User: The target is endoribonuclease YbeY from bacteria: MTVEPQADEAGIQTEIAVLSDLWDGLPEAEEIVRRAVDAVVARDDMTIPPDAELSVALADDAMVQRLNREYRAKDKPTNVLSFPAAHGPLLGDVVVAYETLVSEAGEEGLAPADHLTHLTIHGLLHLLGYDHETEAEAVAMEAMETSILAGLGIADPHATGRMMPDGPHARP
The starting nanobody, numbered sequentially: QVQLVESGGGLVQAGGSLRLSCAASGFSTGISAAAWYRQAPGKEREWVAAIGFVLGNTKYADSVKGRFTISRDNAKNTVYLQMNSLKPEDTAVYYCYVRSLGEYWGQGTQVTVSA

Predicted structure:
């Protein structure tokens, strides 16, 4: 029995492709992506085009590095890429690199599921016109991400950069 | 020099077909997204169809669903619009739009559908 599509029917039709067997290590990934998208859509301050559609590719470092080189003129891996579409209801593509996702989650003490949630929100916000080219833009985008994640019960991913009580050099 | 060259427009009777092409050259990186727009006399330019890069997902305006097909040939850096079952209401100048590191528009090609 096919279950009813998740709440993305309310704003964004989300097409998900699993392009690497590595994602067997996070079998709930598609559900996580859909829940992250729904959380963005649920915000009162989000403008979502009618009939909007999002593509999400659950990929690996090799694919993301190739895309970054081929379409961004940057030959390096990254955790997530966003490719805006050509206006209209097709928003574009978000591509997530599995190995980088898991590595960053481990380094930061995050659950991989929570990190995927954050990367999906980050990528989608880029397609919706948010940016972090300036400090002011970065602060605004990070505040939006933190707010959405808090609504999902996920801890602030940007807290690792804040000062410790004894100053910037103190570590536990 | 970046160029978009549209072709394939012309005069066709209702019920007929045309295939538009948009050949891109001079880009330093690949095309990451493309779309077709059209503008009928006295009307605003409207979106017709779009295609995404990574998954090849396509989206169509309701007025053309089932009749038009957008596609791309990465090797030729070319975007196509196959237009079937044409109606007089499809008469317009058709514009190619592509994304690479920037946004680019073609000059337009006239499609005229006679009754």
């Amino acid at each position: 029995m096919t279950v009813e599509p998740q709440a993305d029917e309310a704003g964004i039709q989300t097409e998900i492709a699993v392009l690497s067997d590595l994602w067997d290590g996070l079998p709930e990934a598609e559900e996580i992506v859909r829940r992250a998208v729904d959380a963005v859509v649920a915000r009162d301050d989000m403008t979502i085009p009618p009939d909007a559609e999002l593509s999400v590719a659950l990929a690996d470092d090799a694919m993301v590095q190739r895309l970054n080189r081929e379409y961004r003129a940057k030959d390096k891996p990254t955790n997530v890429l966003s490719f805006p579409a050509a206006h209209g209801p097709l928003l574009g593509d978000v591509v997530v690199a599995y190995e980088t996702l898991v590595s960053e989650a481990g380094e930061e003490g995050l659950a991989p599921a929570d990190h995927l949630t954050h990367l999906t929100i980050h990528g989608l916000l880029h397609l919706l016109g948010y940016d972090h080219e300036t400090e002011a833009e970065a602060v605004a985008m990070e505040a939006m991400e933190t707010s959405i994640l808090a609504g999902l019960g996920i801890a602030d991913p940007h807290a690792t950069g804040r000062m410790m009580p004894d100053g910037p050099h103190a570590r536990p | 020099q970046v160029q978009l060259v549209e072709s394939g427009g012309g005069l066709v009777q209702a019920g007929g077909s045309l295939r538009l092409s948009c050949a891109a050259s001079g880009f330093s990186t690949g095309i990451s997204a493309a779309a077709w727009y059209r503008q009928a006399p006295g009307k605003e330019r409207e979106w017709v169809a779009a295609i995404g890069f990574v998954l090849g997902n396509t989206k169509y305006a309701d007025s053309v669903k089932g009749r038009f097909t957008i596609s791309r040939d990465n090797a030729k850096n070319t975007v196509y619009l196959q237009m079937n079952s044409l109606k007089p209401e499809d008469t317009a100048v058709y514009y190619c739009y592509v994304r690479s590191l920037g946004e680019y528009w073609g000059q337009g090609t006239q499609v005229t559908v006679s009754a």

Expert: Every structure and binding effect discussed here is a computational prediction, not a measurement.

User: In trial 1, does the binder's L55H/K59F tend to improve or spoil binding?

Expert: It is predicted to spoil it badly, leaving no reliable pose. In CDR2, L55 rests against target A17 and S55, while K59 forms a salt bridge with target E53 and hydrogen-bonds to the D51 backbone. Phenylalanine can make neither bond, though either replacement could be responsible.

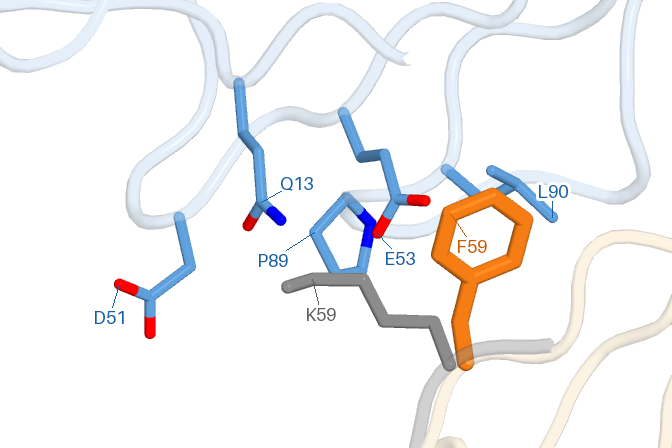
K59F laid onto the earlier pose near target D51, E53, P89 and L90, with the old side chain gray, the new one orange and the target's residues blue. Each close-up shows one of several predicted models, with close polar atoms joined by dashes; a bond that most other predictions lack is treated as absent in the text.

User: How would you categorise trial 2, L55E alone?

Expert: Strongly affinity-reducing, by prediction. The binder shifts to another pose, where E55 contacts target E15 and pairs with R34. A charge probably suits the original leucine site poorly.

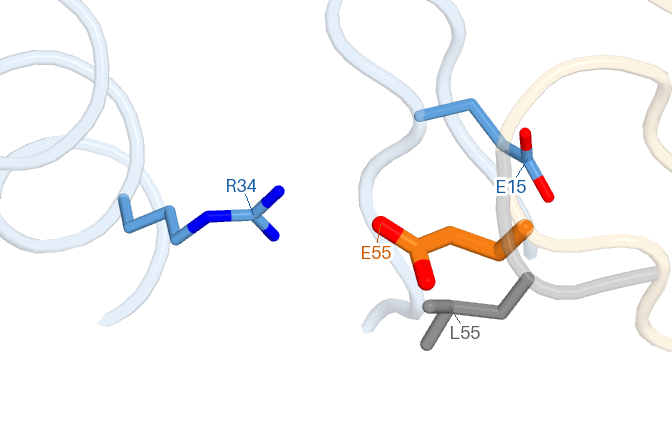
L55E with target E15 and R34, the old binder laid onto the new pose.

User: Should I worry about F53G/E103P in trial 3?

Expert: Yes, binding is predicted to worsen. F53 in CDR2 only grazes target Y71 and D93, and glycine also makes just faint contacts. Proline removes the hydrogen bond from CDR3's E103 to target H87. Both replacements alter backbone flexibility, and their effects can't be separated.

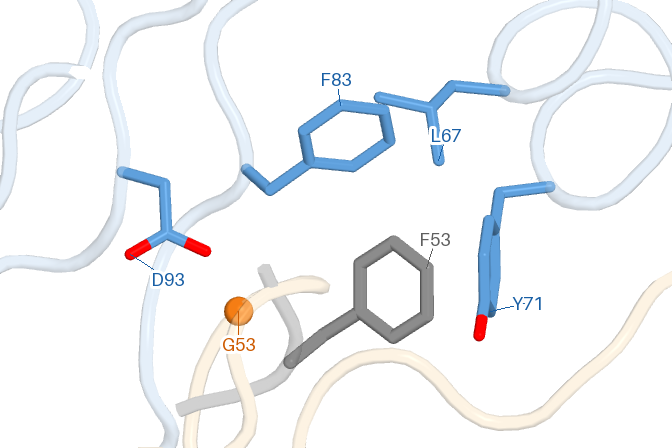
F53G beside target L67, Y71, F83 and D93.

User: Is trial 4, L55M/Y97R, worth it?

Expert: Not for binding; little change is expected, so the starting design remains the current lead. Methionine lies along the target strand at S55, V56 and A57. In CDR3, arginine trades Y97's packing against target A86 and H87 for a hydrogen bond to the A86 backbone. Both may be fair substitutes, or their effects may cancel.

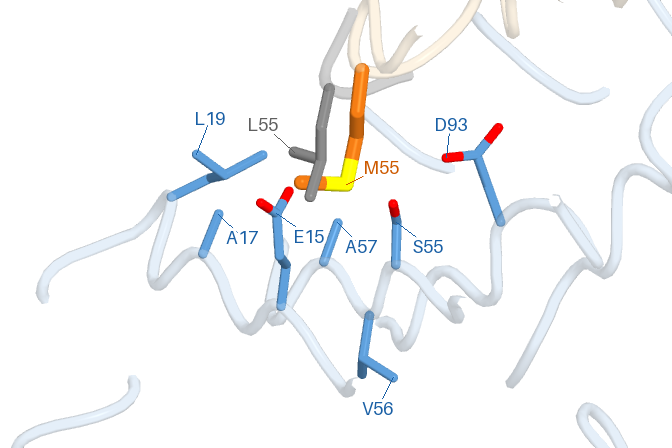
L55M near target S55, V56, A57 and D93.

User: Does A35Y, in trial 5, damage the interface?

Expert: Yes, modelled binding suffers severely, and no dependable pose emerges. A35 in CDR1 just brushes target A86, so there may be too little room beside that loop for a ring.

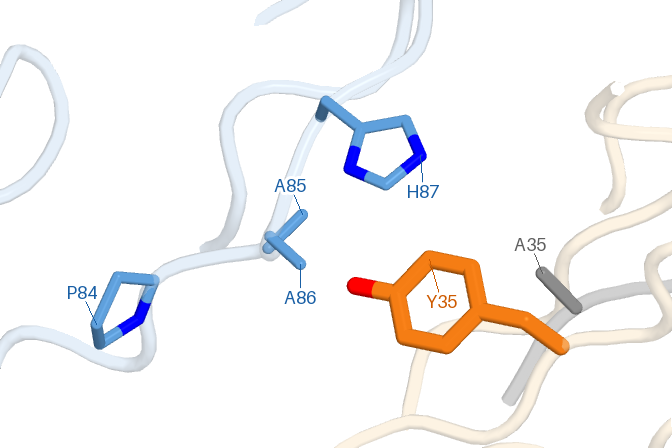
A35Y beside target P84, A85, A86 and H87.

User: Trial 6 introduces F53S/L55F. What happens to binding?

Expert: Predicted binding stays about level, so the pair isn't kept. Serine, like F53 before it, hardly reaches target Y71. F55 finds a largely hydrophobic patch of target L19, A57, M63, D93 and V95, while binder N57 loses its hydrogen bond to target S55. Position 55 seems able to hold a larger nonpolar group.

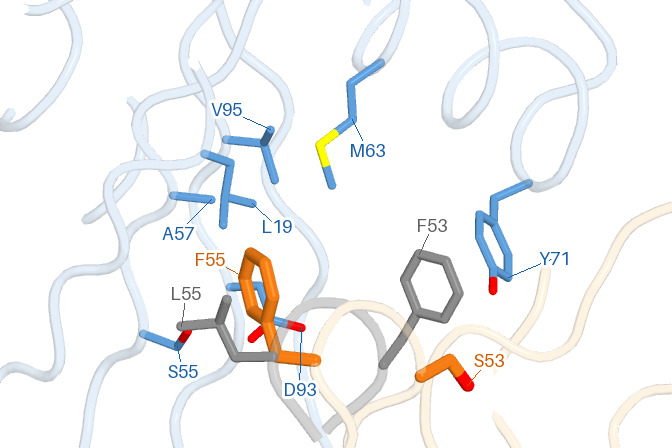
F53S/L55F with target L19, A57, M63, Y71, D93 and V95.

User: Does trial 7, F53L/V54R, help or hurt?

Expert: It is predicted to hurt greatly. V54 in CDR2 normally sits against target F83 and D93, but the pose changes and both new residues end up by target E15. A long, charged arginine may not fit the valine's site, though it isn't tried alone.

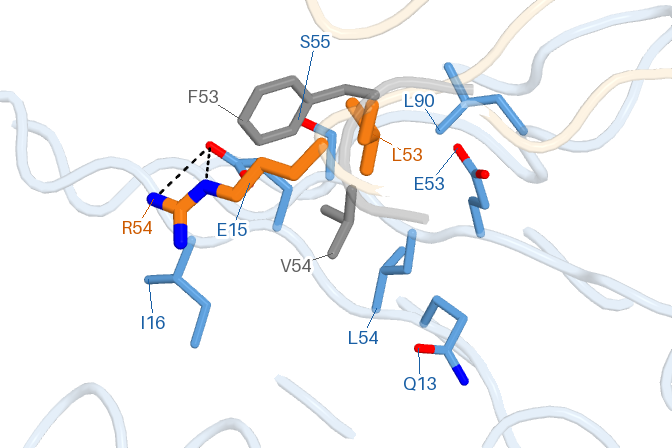
F53L/V54R near target Q13, E15 and I16, the old binder laid onto the new pose.

User: Which category fits G52R/L55T in trial 8?

Expert: Sharply affinity-reducing in the model, with no trustworthy pose. G52 in CDR2 lies near target L90 and D93, where arginine may be too bulky. Threonine also shortens the nonpolar side chain at 55, so either could be the cause.

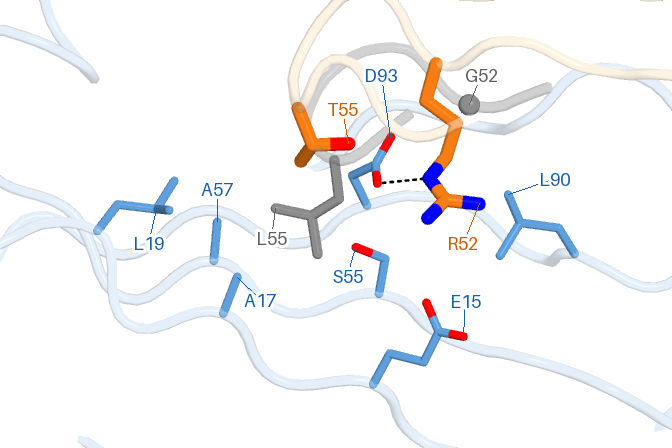
G52R/L55T near target A17, S55, L90 and D93.

User: Might trial 9, A50K, wreck binding?

Expert: Yes, a steep drop is predicted, and the binder finds no convincing pose. A50 in CDR2 nestles against target L90. Lysine probably crowds that hydrophobic contact and buries a charge.

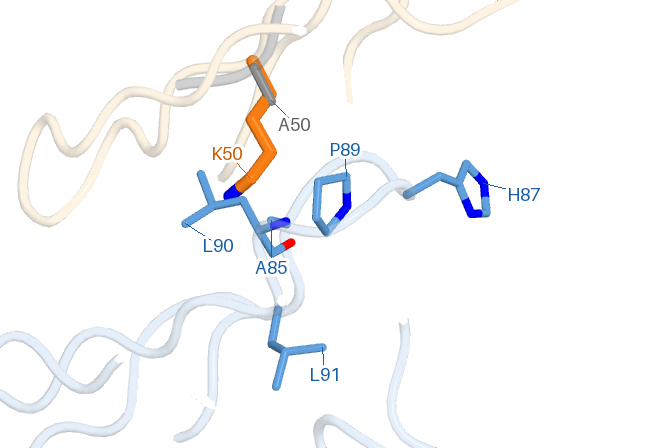
A50K laid onto the earlier pose near target H87, P89 and L90.

User: Is L101Y worth making in trial 10?

Expert: Probably not; binding is predicted to fall. L101 in CDR3 leans on R72 in a target helix, which tyrosine scarcely reaches. The rigid ring may follow the arginine's chain less well.

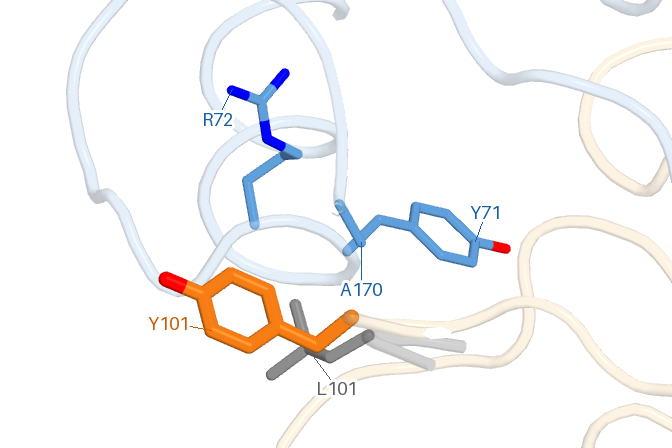
L101Y with target Y71, R72 and A170.

User: Does trial 11, N57S, harm the interface?

Expert: No, it is predicted to benefit binding, and it becomes the current lead. N57 in CDR2 hydrogen-bonds to target E53 and S55. Serine keeps only the S55 bond but also packs against target L90. Binder V54 gains target Y71, and L55 exchanges target A17 for D93, suggesting that the smaller residue lets the loop seat better.

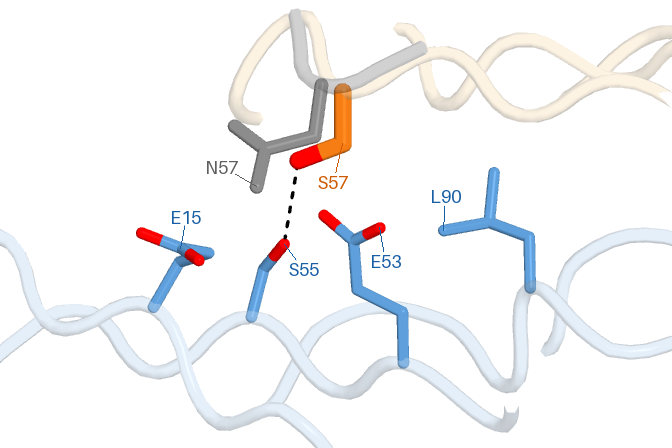
N57S with target E53, S55 and L90.

User: Trial 12 adds G52T/L101M. What does binding do?

Expert: Computed binding increases, and both replacements join the current lead. Where glycine makes only slight contact, T52 fits against target A85, L90, G92 and D93 and hydrogen-bonds to D93. M101 keeps leucine's contact with target R72, while binder E103 loses its bond to H87. Threonine filling a small gap is a plausible explanation, but neither replacement is isolated.

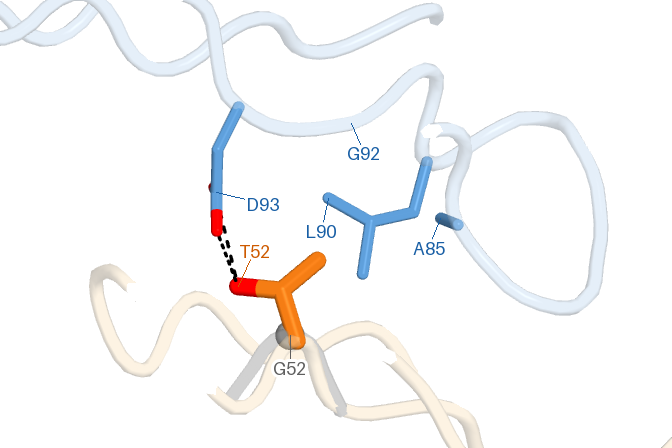
G52T with target A85, L90, G92 and D93.

User: Does G56A, in trial 13, tend to improve or spoil binding?

Expert: It tends to spoil it in the predictions. G56 in CDR2 skims target D93, whereas alanine has no lasting contact. Binder D62 also comes near the like-charged target D51. These contacts explain little; the loop may need glycine's flexibility.

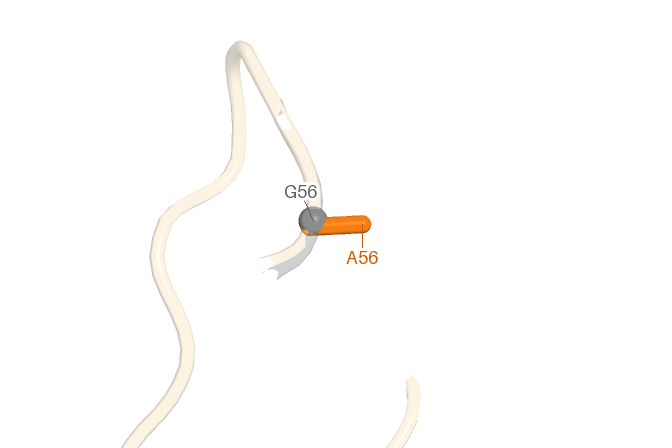
G56A, with no target residue close enough to be drawn.

User: How would you class T58I in trial 14?

Expert: Affinity-enhancing, by prediction, so it enters the current lead. T58 in CDR2 lightly touches target E53 and L90, and isoleucine only grazes L90, so any benefit is probably indirect. Binder A50 regains packing on target L90. Framework Y37 now rests on target A86 and bonds to the backbone of H87, while binder A33 and W47 lose contacts with those two residues.

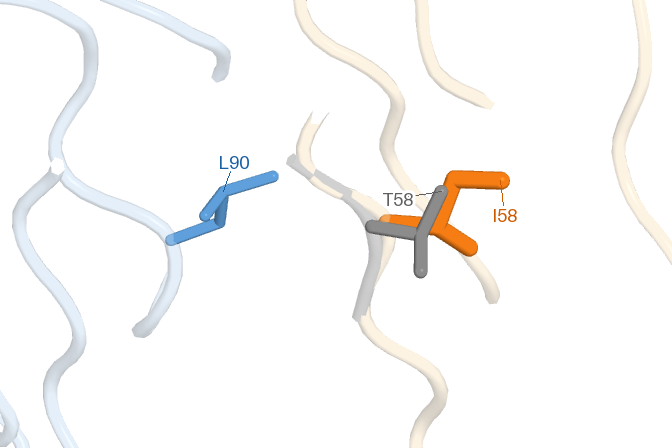
T58I beside target L90.

User: Should A35D/L55H in trial 15 worry me?

Expert: Yes, binding is predicted to worsen drastically, with no credible pose. Aspartate brings a charge next to target A86. Histidine displaces a leucine that now lines target S55, V56, A57 and D93, with a backbone hydrogen bond to D93. Either could disrupt the fit.

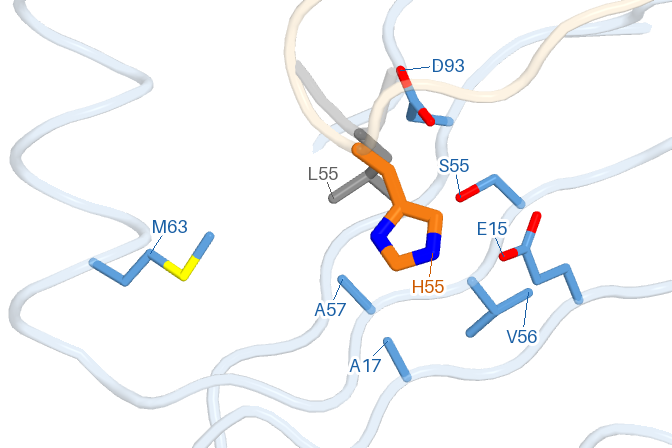
L55H near target S55, V56, A57 and D93.

User: Which design is best overall?

Expert: The one carrying G52T/N57S/T58I/L101M, predicted to bind far better than the start: QVQLVESGGGLVQAGGSLRLSCAASGFSTGISAAAWYRQAPGKEREWVAAITFVLGSIKYADSVKGRFTISRDNAKNTVYLQMNSLKPEDTAVYYCYVRSMGEYWGQGTQVTVSA

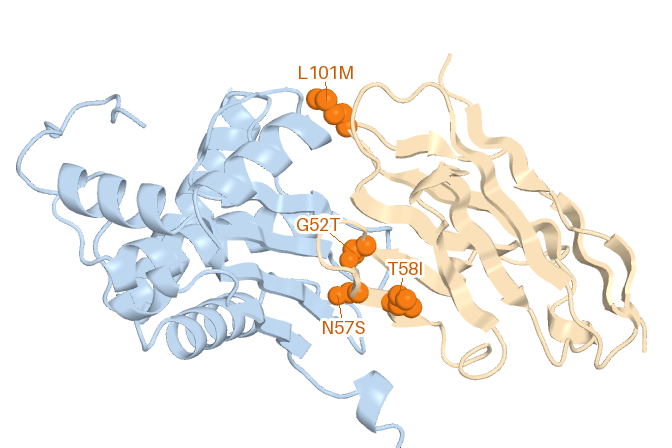
The final complex, with the target pale blue, the binder pale orange and side chains that differ from the start as orange spheres.

User: What does this target want from a binder?

Expert: The predictions favor a snug CDR2 against the target's strands and L90. That means alanine at binder position 50, a small hydrogen-bonding residue at 57 and probably at 52, glycine at 56 and isoleucine at 58. V54 meets target L67, Y71 and F83, position 55 suits a sizeable nonpolar side chain, and K59 complements target E53.

Around that core, binder G30 bonds backbone to backbone with target E70, and Y37, Y97 and E103 hold the loop at target A86 and H87. Leucine or methionine at 101 covers target R72.

The predictions argue against bulk at 35, lysine at 50, glutamate at 55 and tyrosine at 101. Arginine at 52 or 54, aspartate at 35, and histidine or threonine at 55 are also suspect, though each appears only alongside another replacement.